# Substitutions in a minibinder against 6-phosphogluconolactonase

Target, 6-phosphogluconolactonase from Bacteroidota: MKITIGDTVEETLENTARYFVDTAVRNIDKKGSFSVALSGGSSPKKVYEILASKYAMALDWKKVHFFFGDERYVPQDHADSNYLMAKKTLFTPLAIHPSQVYAVDTSLEPAAAAAAYTQTIEKFFNGEKSALI

Starting binder: SERVRIPGFASPDRRSILLFVFTDPDTGEVTVHGSREPDPDAPPPNATVEVPLGRRIVLRAHPERDELEIELVDR

This is the structural model for those sequences.
């Protein structure tokens, strides 16, 4: 387990954004792509804003595939949606193509949505593991 | 399991600790970024965070020692 501590919230957000970029660049160099699971909440939002502004030119964003580690059971256009937050703060500013984003289908019943999402992950990786955040 | 103790996190009124947890599912490596400065939008310091491969991160605040304990626990 590696631990990095910043003295301020801003320093910690910057450390996190740099770690994301360094990890993405390494995976793109080694594997030709980078796959990441995104979280919701206000703290990840602050990181997404840094990535989409300061680091917009730091990596080949067309080679990134976005998954969600969790999602609220609400429509994707709902204010509580992790997808909507990521779209507004990260995907739209970086011109991320919809084919790069693997959102949870919240139109299904909760158990069916979870099962369908598991199948989406397995199909994309063909049984291989992914890098997650 | 692996346990790390970090001074300077706990205070009498500290309720919000900013931590980001990263996992590499290929290597099983866990990376944690944290802030000494409180973030009121962050979860409480005694949180458990699920990580891949059946593991979890357990966070324990020890305000009497001005310390945050971070433990990676296997299941």
């Amino acid at each position: 387990m590696k631990i990095t501590i910043g003295d301020t919230v801003e320093e910690t957000l910057e450390n996190t954004a740099r770690y994301f970029v360094d990890t993405a660049v390494r995976n793109i160099d080694k594997k030709g792509s980078f796959s990441v699971a995104l979280s919701g909440g206000s703290s990840p939002k602050k990181v997404y804003e840094i990535l989409a502004s300061k680091y917009a030119m730091a990596l080949d964003w067309k080679k990134v595939h976005f998954f969600f580690g969790d999602e609220r059971y609400v429509p994707q256009d709902h204010a509580d949606s992790n997808y909507l937050m990521a779209k507004k703060t990260l995907f739209t500013p970086l011109a991320i193509h919809p084919s790069q984003v693997y959102a949870v289908d919240t139109s299904l019943e909760p158990a069916a949505a979870a099962a369908a999402y598991t199948q989406t992950i397995e199909k994309f990786f063909n049984g291989e593991k992914s890098a997650l955040i | 399991s692996e346990r790390v103790r970090i001074p300077g996190f706990a205070s009498p009124d500290r309720r919000s600790i900013l931590l980001f947890v990263f996992t590499d599912p290929d290597t099983g490596e866990v990376t944690v970024h944290g802030s000494r400065e409180p973030d009121p939008d962050a979860p409480p310091p005694n949180a458990t965070v699920e990580v891949p491969l059946g593991r979890r991160i357990v966070l324990r605040a020890h305000p009497e020692r001005d310390e945050l304990e971070i433990e990676l626990v296997d299941r």

Every structure and every effect on binding described here came from computation rather than experiment.

## I6K + V30K

I6K + V30K gave a large predicted loss, leaving no reliable binding pose. Binder I6, in strand 1, had rested against target I3 and I5, and V30, in strand 3, against target M1. Lysine probably suited this nonpolar surface poorly at one or both positions.

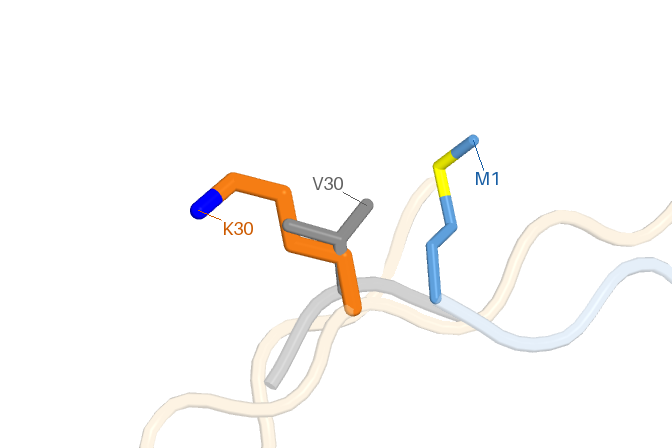
V30K near target M1, with the old side chain gray, the new one orange and target residues blue. The close-ups each come from a single predicted structure, whose polar contacts are dashed; the text follows the consensus of the predictions, so the two can differ.

## E2T + F9L

The calculation rated E2T + F9L neutral, and the working design stayed unchanged. In strand 1, threonine traded glutamate's contacts with target M1 for packing against I3, while the loop leucine lost phenylalanine's contact with target I5. Neither original side chain appeared essential.

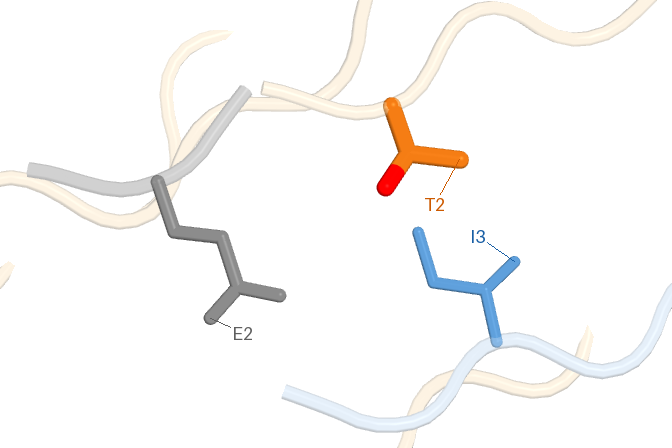
E2T near target I3, with the old binder superimposed on the new pose.

## F22V + T23L

F22V + T23L was predicted to be severely damaging, and no dependable pose emerged. In binder strand 2, F22 had covered target T16, Y19 and I133, while T23 paired its backbone with target L132. Valine may have been too short to span that surface, although T23L could also have been responsible.

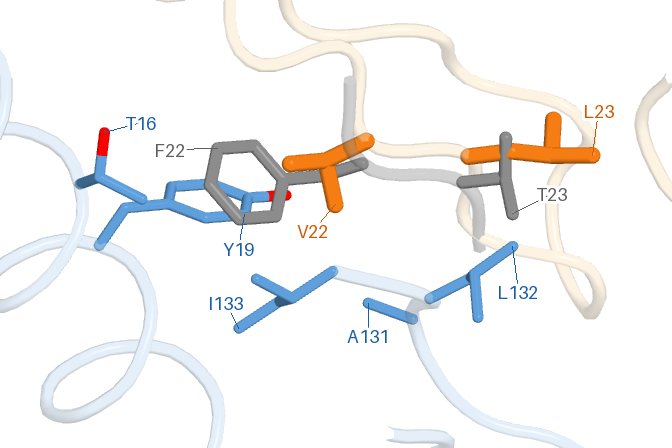
F22V + T23L near target T16, Y19, L132 and I133.

## V4R + F22Q

V4R + F22Q produced a predicted gain and became the working design. Arginine retained valine's packing against target M1 and I3, presumably through its long aliphatic stem. Glutamine kept contact with target Y19 and hydrogen-bonded to the T16 backbone. Position 22 thus did not require a ring, but neither substitution could be credited alone.

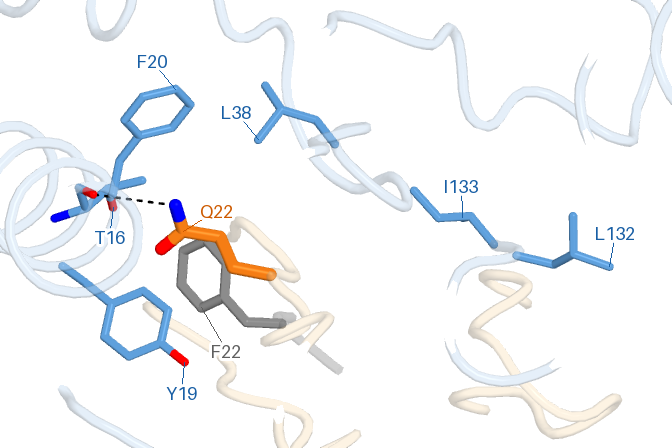
F22Q near target T16, Y19 and I133.

## L18E + F20Y

The predicted effect of L18E + F20Y was strongly negative, with no credible pose. Binder loop residue L18 had lain against target V9 and T12, and binder F20 against target T12, L13, T16, S42 and V47. Burying a carboxylate or hydroxyl on this largely helical surface was probably costly.

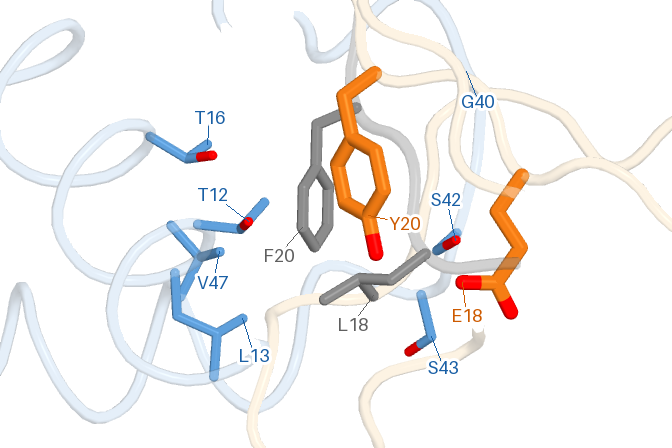
L18E + F20Y near target T12, L13, T16 and V47, overlaid on the earlier pose.

## S35D + N46I

S35D + N46I was heavily disfavored by the calculation, which found no convincing pose. Binder S35, in strand 3, had hydrogen-bonded to the backbone of target T8 and V9, whereas loop residue N46 had no consistent contact. Aspartate, lacking serine's hydroxyl donor, was the likelier cause.

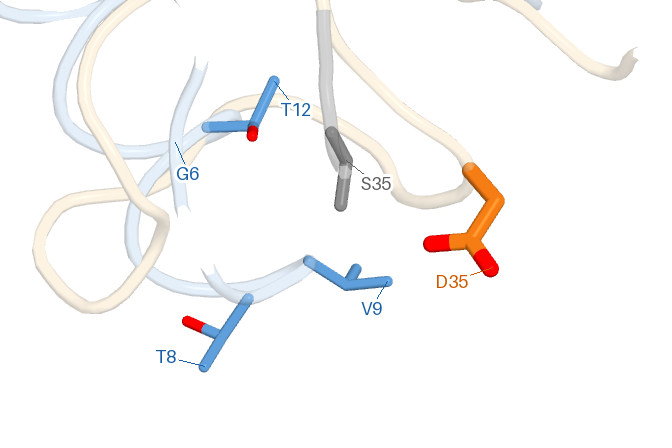
S35D near target T8, V9 and T12, overlaid on the earlier pose.

## V32K + R36W

A large predicted loss followed V32K + R36W, and the pose became uncertain. Binder V32 had touched target M1 and paired its backbone with K2 and T4; loop residue R36 had touched target I5 and paired with G6. Added charge or bulk may have disrupted this strand pairing.

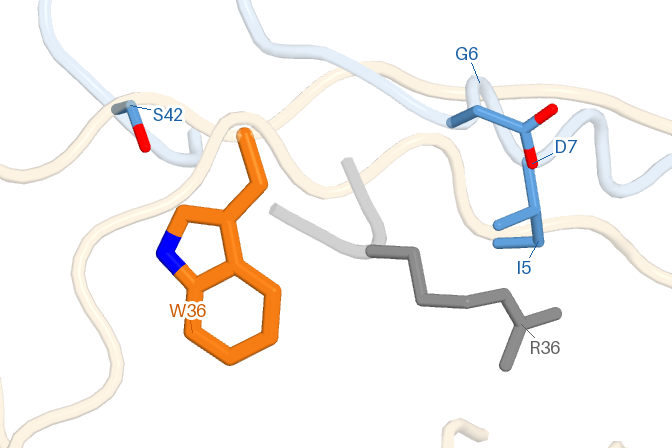
R36W near target I5, G6 and D7, overlaid on the earlier pose.

## F9R + E29Y

F9R + E29Y was predicted to be highly deleterious. Arginine only grazed target I5, and binder F20 lost target T12, although the strand 3 tyrosine settled against target K2. Since F9L had also given up I5 in a neutral mutant, these contacts did not explain so large a loss.

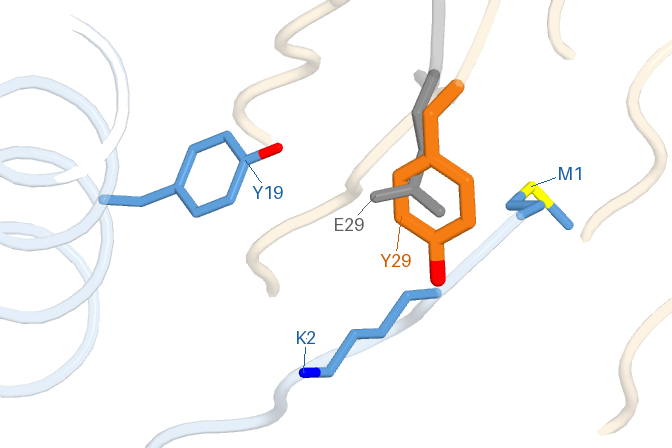
E29Y near target M1, K2 and Y19.

## E2I + D26T

E2I + D26T gave a predicted loss. Isoleucine scarcely reached target M1. In the binder loop, threonine hydrogen-bonded to target N27 but gave up aspartate's salt bridges with R26 and K30. Because E2T had been tolerated, removing an acid beside this basic helix was the more plausible cause.

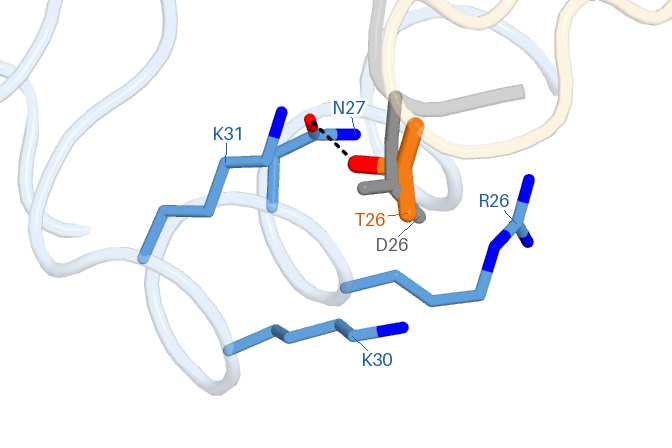
D26T near target R26, N27, K30 and K31.

## L19R + T31Y

The calculation disfavored L19R + T31Y. In strand 2, arginine reached target T12 and S43 but lost leucine's backbone hydrogen bonds to S42, and neighboring binder L18 left target V9 and T12. The strand 3 tyrosine kept threonine's packing without its hydrogen bond to target Y19. The new contacts apparently did not compensate.

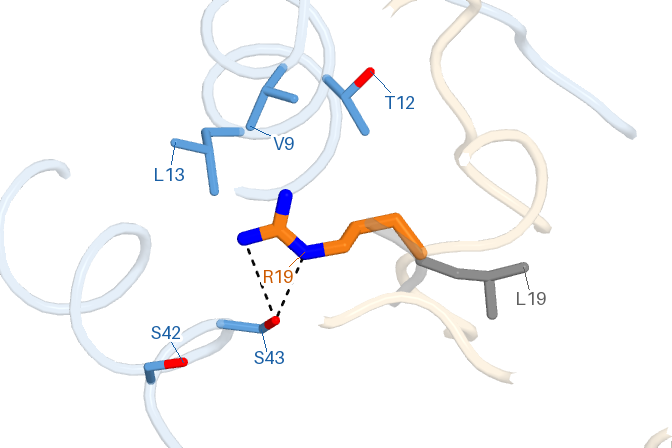
L19R near target T12, S42 and S43.

## D39A + D41V

The predicted effect of D39A + D41V was sharply negative. Binder D39 had touched target V9 and formed a salt bridge with K46, which D41 approached only loosely. Both replacements in this loop made marginal contacts, suggesting that negative charge near the lysine mattered.

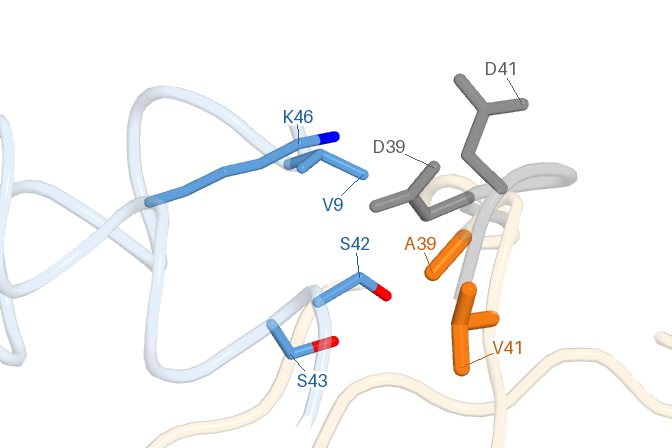
D39A + D41V near target V9, S42, S43 and K46.

## P25A + V32Q

P25A + V32Q was predicted to be very damaging and yielded no trustworthy pose. Binder P25 had only brushed the target around T23 and S130, but may have stiffened its own loop. Alternatively, glutamine at 32, like lysine before it, may have been too polar beside target M1.

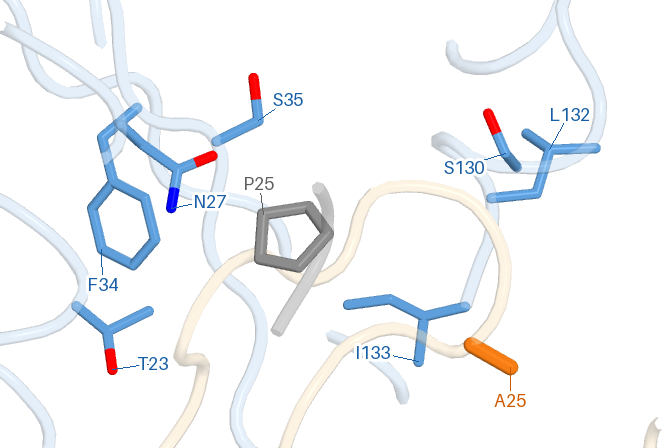
P25A near target T23, N27 and S130, overlaid on the earlier pose.

## I17M + E37R

I17M + E37R brought a large predicted loss. Among these loop residues, I17 had made little contact, and methionine made no steady one. Arginine still touched target V9 but lost E37's hydrogen bonds to the D7 and V9 backbone and its packing against T8, probably the greater sacrifice.

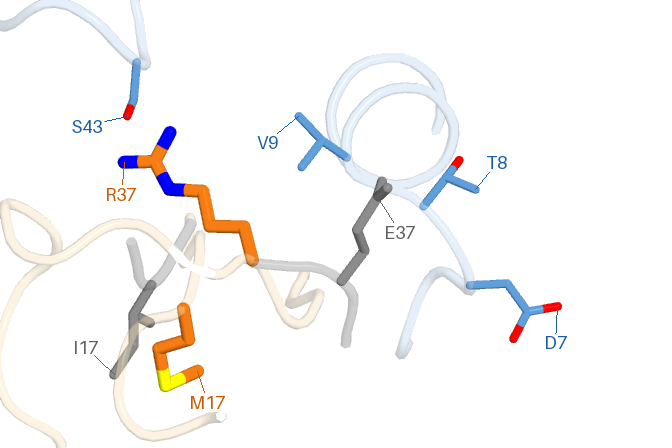
I17M + E37R near target D7, T8, V9 and S43.

## L19T + P25R

L19T + P25R was predicted to be deleterious, and the pose shifted. Arginine gained contacts with target A131 and I133. However, as in the L19R mutant, position 19 lost its backbone bonds to target S42, and binder L18 left target V9 and T12. Polar side chains at 19 may have unsettled this segment.

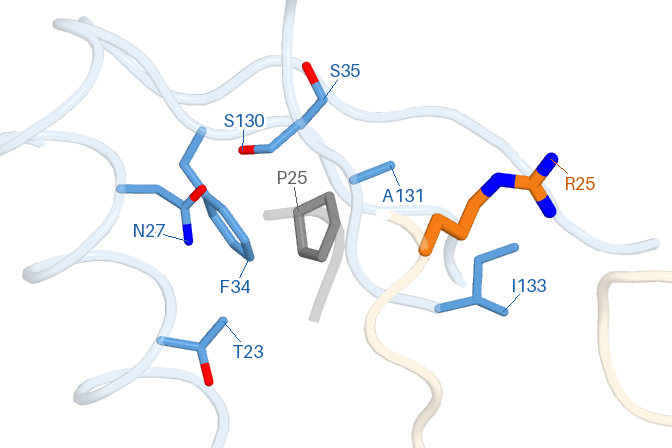
P25R near target S130, A131 and I133.

## L19M + G34L

L19M + G34L was predicted to be beneficial and replaced the working design. Methionine preserved the backbone bonds to target S42, and leucine preserved glycine's bonds to target T4, G6 and T12. Binder H33 gained a hydrogen bond to target T4. Leucine, which favors strands more than glycine does, may have steadied strand 3, but its contribution was not isolated.

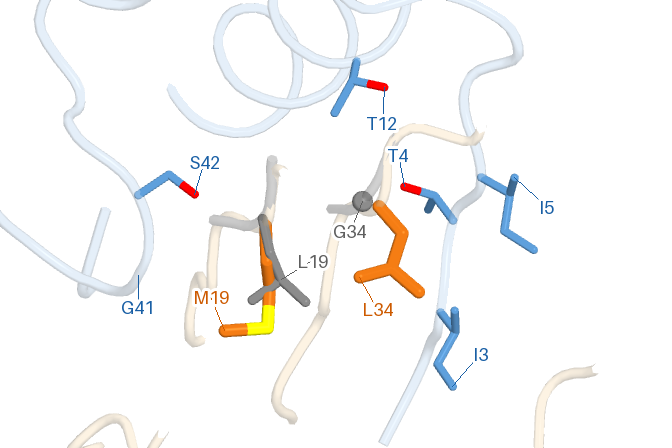
L19M + G34L near target T4, T12 and S42.

## V32E + S35V

The calculation strongly disfavored V32E + S35V and returned no reliable pose. Glutamate placed a charge where valine had met target M1, while valine at 35 removed the hydroxyl that had engaged the target T8 and V9 backbone. Either could have sufficed, consistent with earlier mutants at both positions.

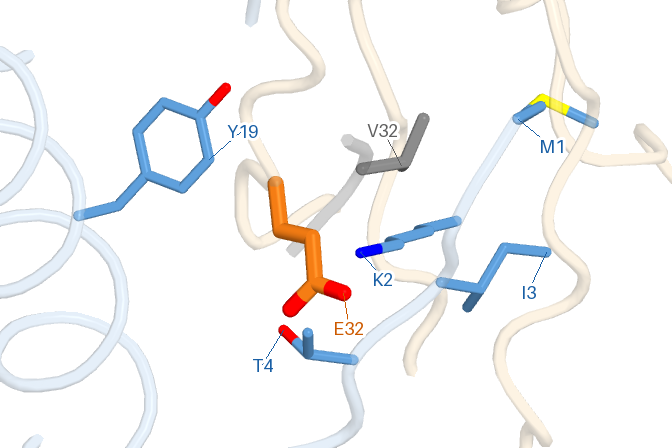
V32E near target M1, K2 and T4, overlaid on the earlier pose.

## T31Q + L34I

T31Q + L34I was predicted to be tolerated, without displacing the working design. Glutamine kept threonine's packing and hydrogen-bonded to target T4, while binder H33 lost its own bond there. Isoleucine maintained the strand pairing but dropped the bond to target T12. These changes apparently balanced.

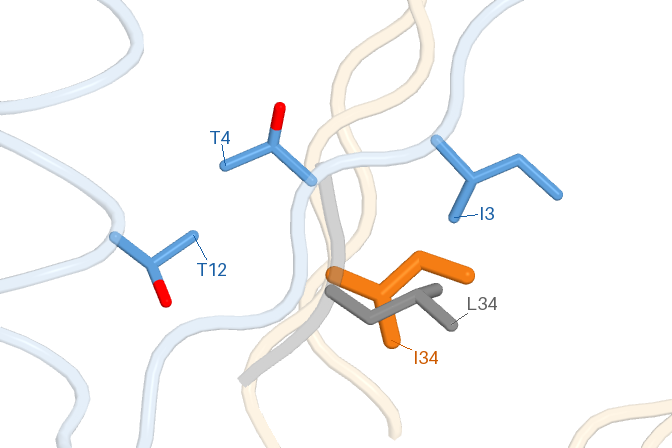
L34I near target I3, T4 and T12.

## I17T + P52L

The predicted effect of I17T + P52L was negative. Position 17 remained barely in contact with target S42, while leucine in strand 4 loosened proline's contact with target L132. Binder E29 also lost its salt bridge to target K2, so the cost may have been partly indirect.

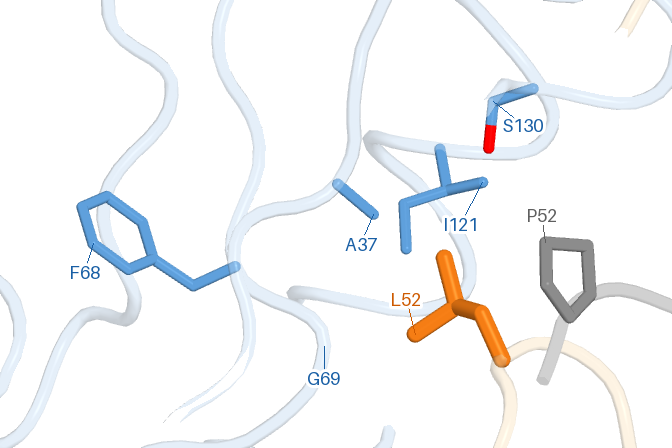
P52L near target F68, I121 and S130, with the old binder superimposed on the new pose.

## E2R + V32L

E2R + V32L was predicted to be neutral and was not carried forward. Arginine made only faint contact with target M1, but leucine reproduced valine's packing and backbone pairing. Set against the lysine, glutamine and glutamate mutants, this suggested that position 32 needed a nonpolar side chain rather than valine specifically.

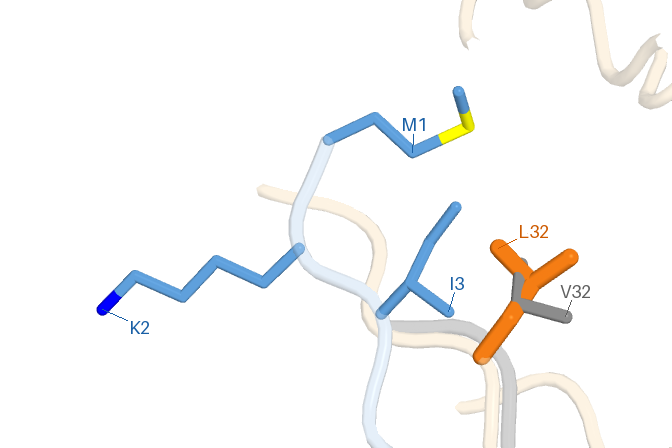
V32L near target M1, K2 and I3.

## The final design

The best design combined V4R + L19M + F22Q + G34L, giving a large predicted gain over the start and a confidently modelled interface.

Final binder: SERRRIPGFASPDRRSILMFVQTDPDTGEVTVHLSREPDPDAPPPNATVEVPLGRRIVLRAHPERDELEIELVDR

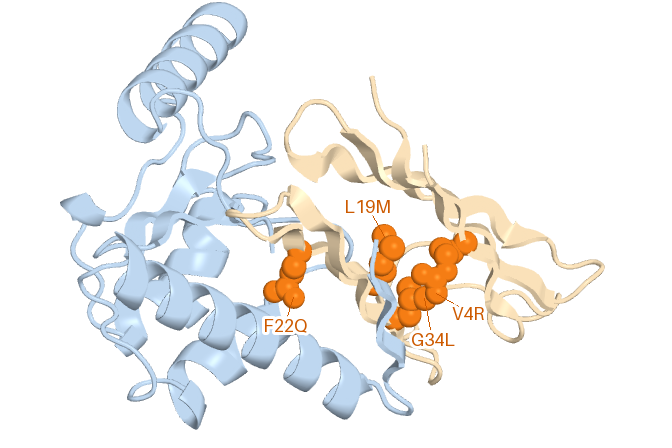
The final complex, with the target pale blue, the binder pale orange and the substituted side chains as orange spheres.

## What the predictions favored

The modelled interface rested on backbone pairing between binder residues 30–37 and target K2–D7. Along this edge, the predictions favored valine or leucine at binder position 32, leucine or isoleucine at 34, serine at 35 and glutamate at 37. Against the target helices, they favored nonpolar binder L18 and F20, with leucine or methionine at 19 and a side chain long enough to reach target Y19 at 22, such as glutamine. Acidic binder D26 and D39 complemented basic target R26, K30 and K46, whereas binder position 2 appeared permissive.

Because substitutions came in pairs, these preferences remained inferences. The predictions argued against polar groups at binder positions 6, 18–20, 30 and 32, against removing the loop acids, and against gaining side-chain contacts at the expense of backbone hydrogen bonds.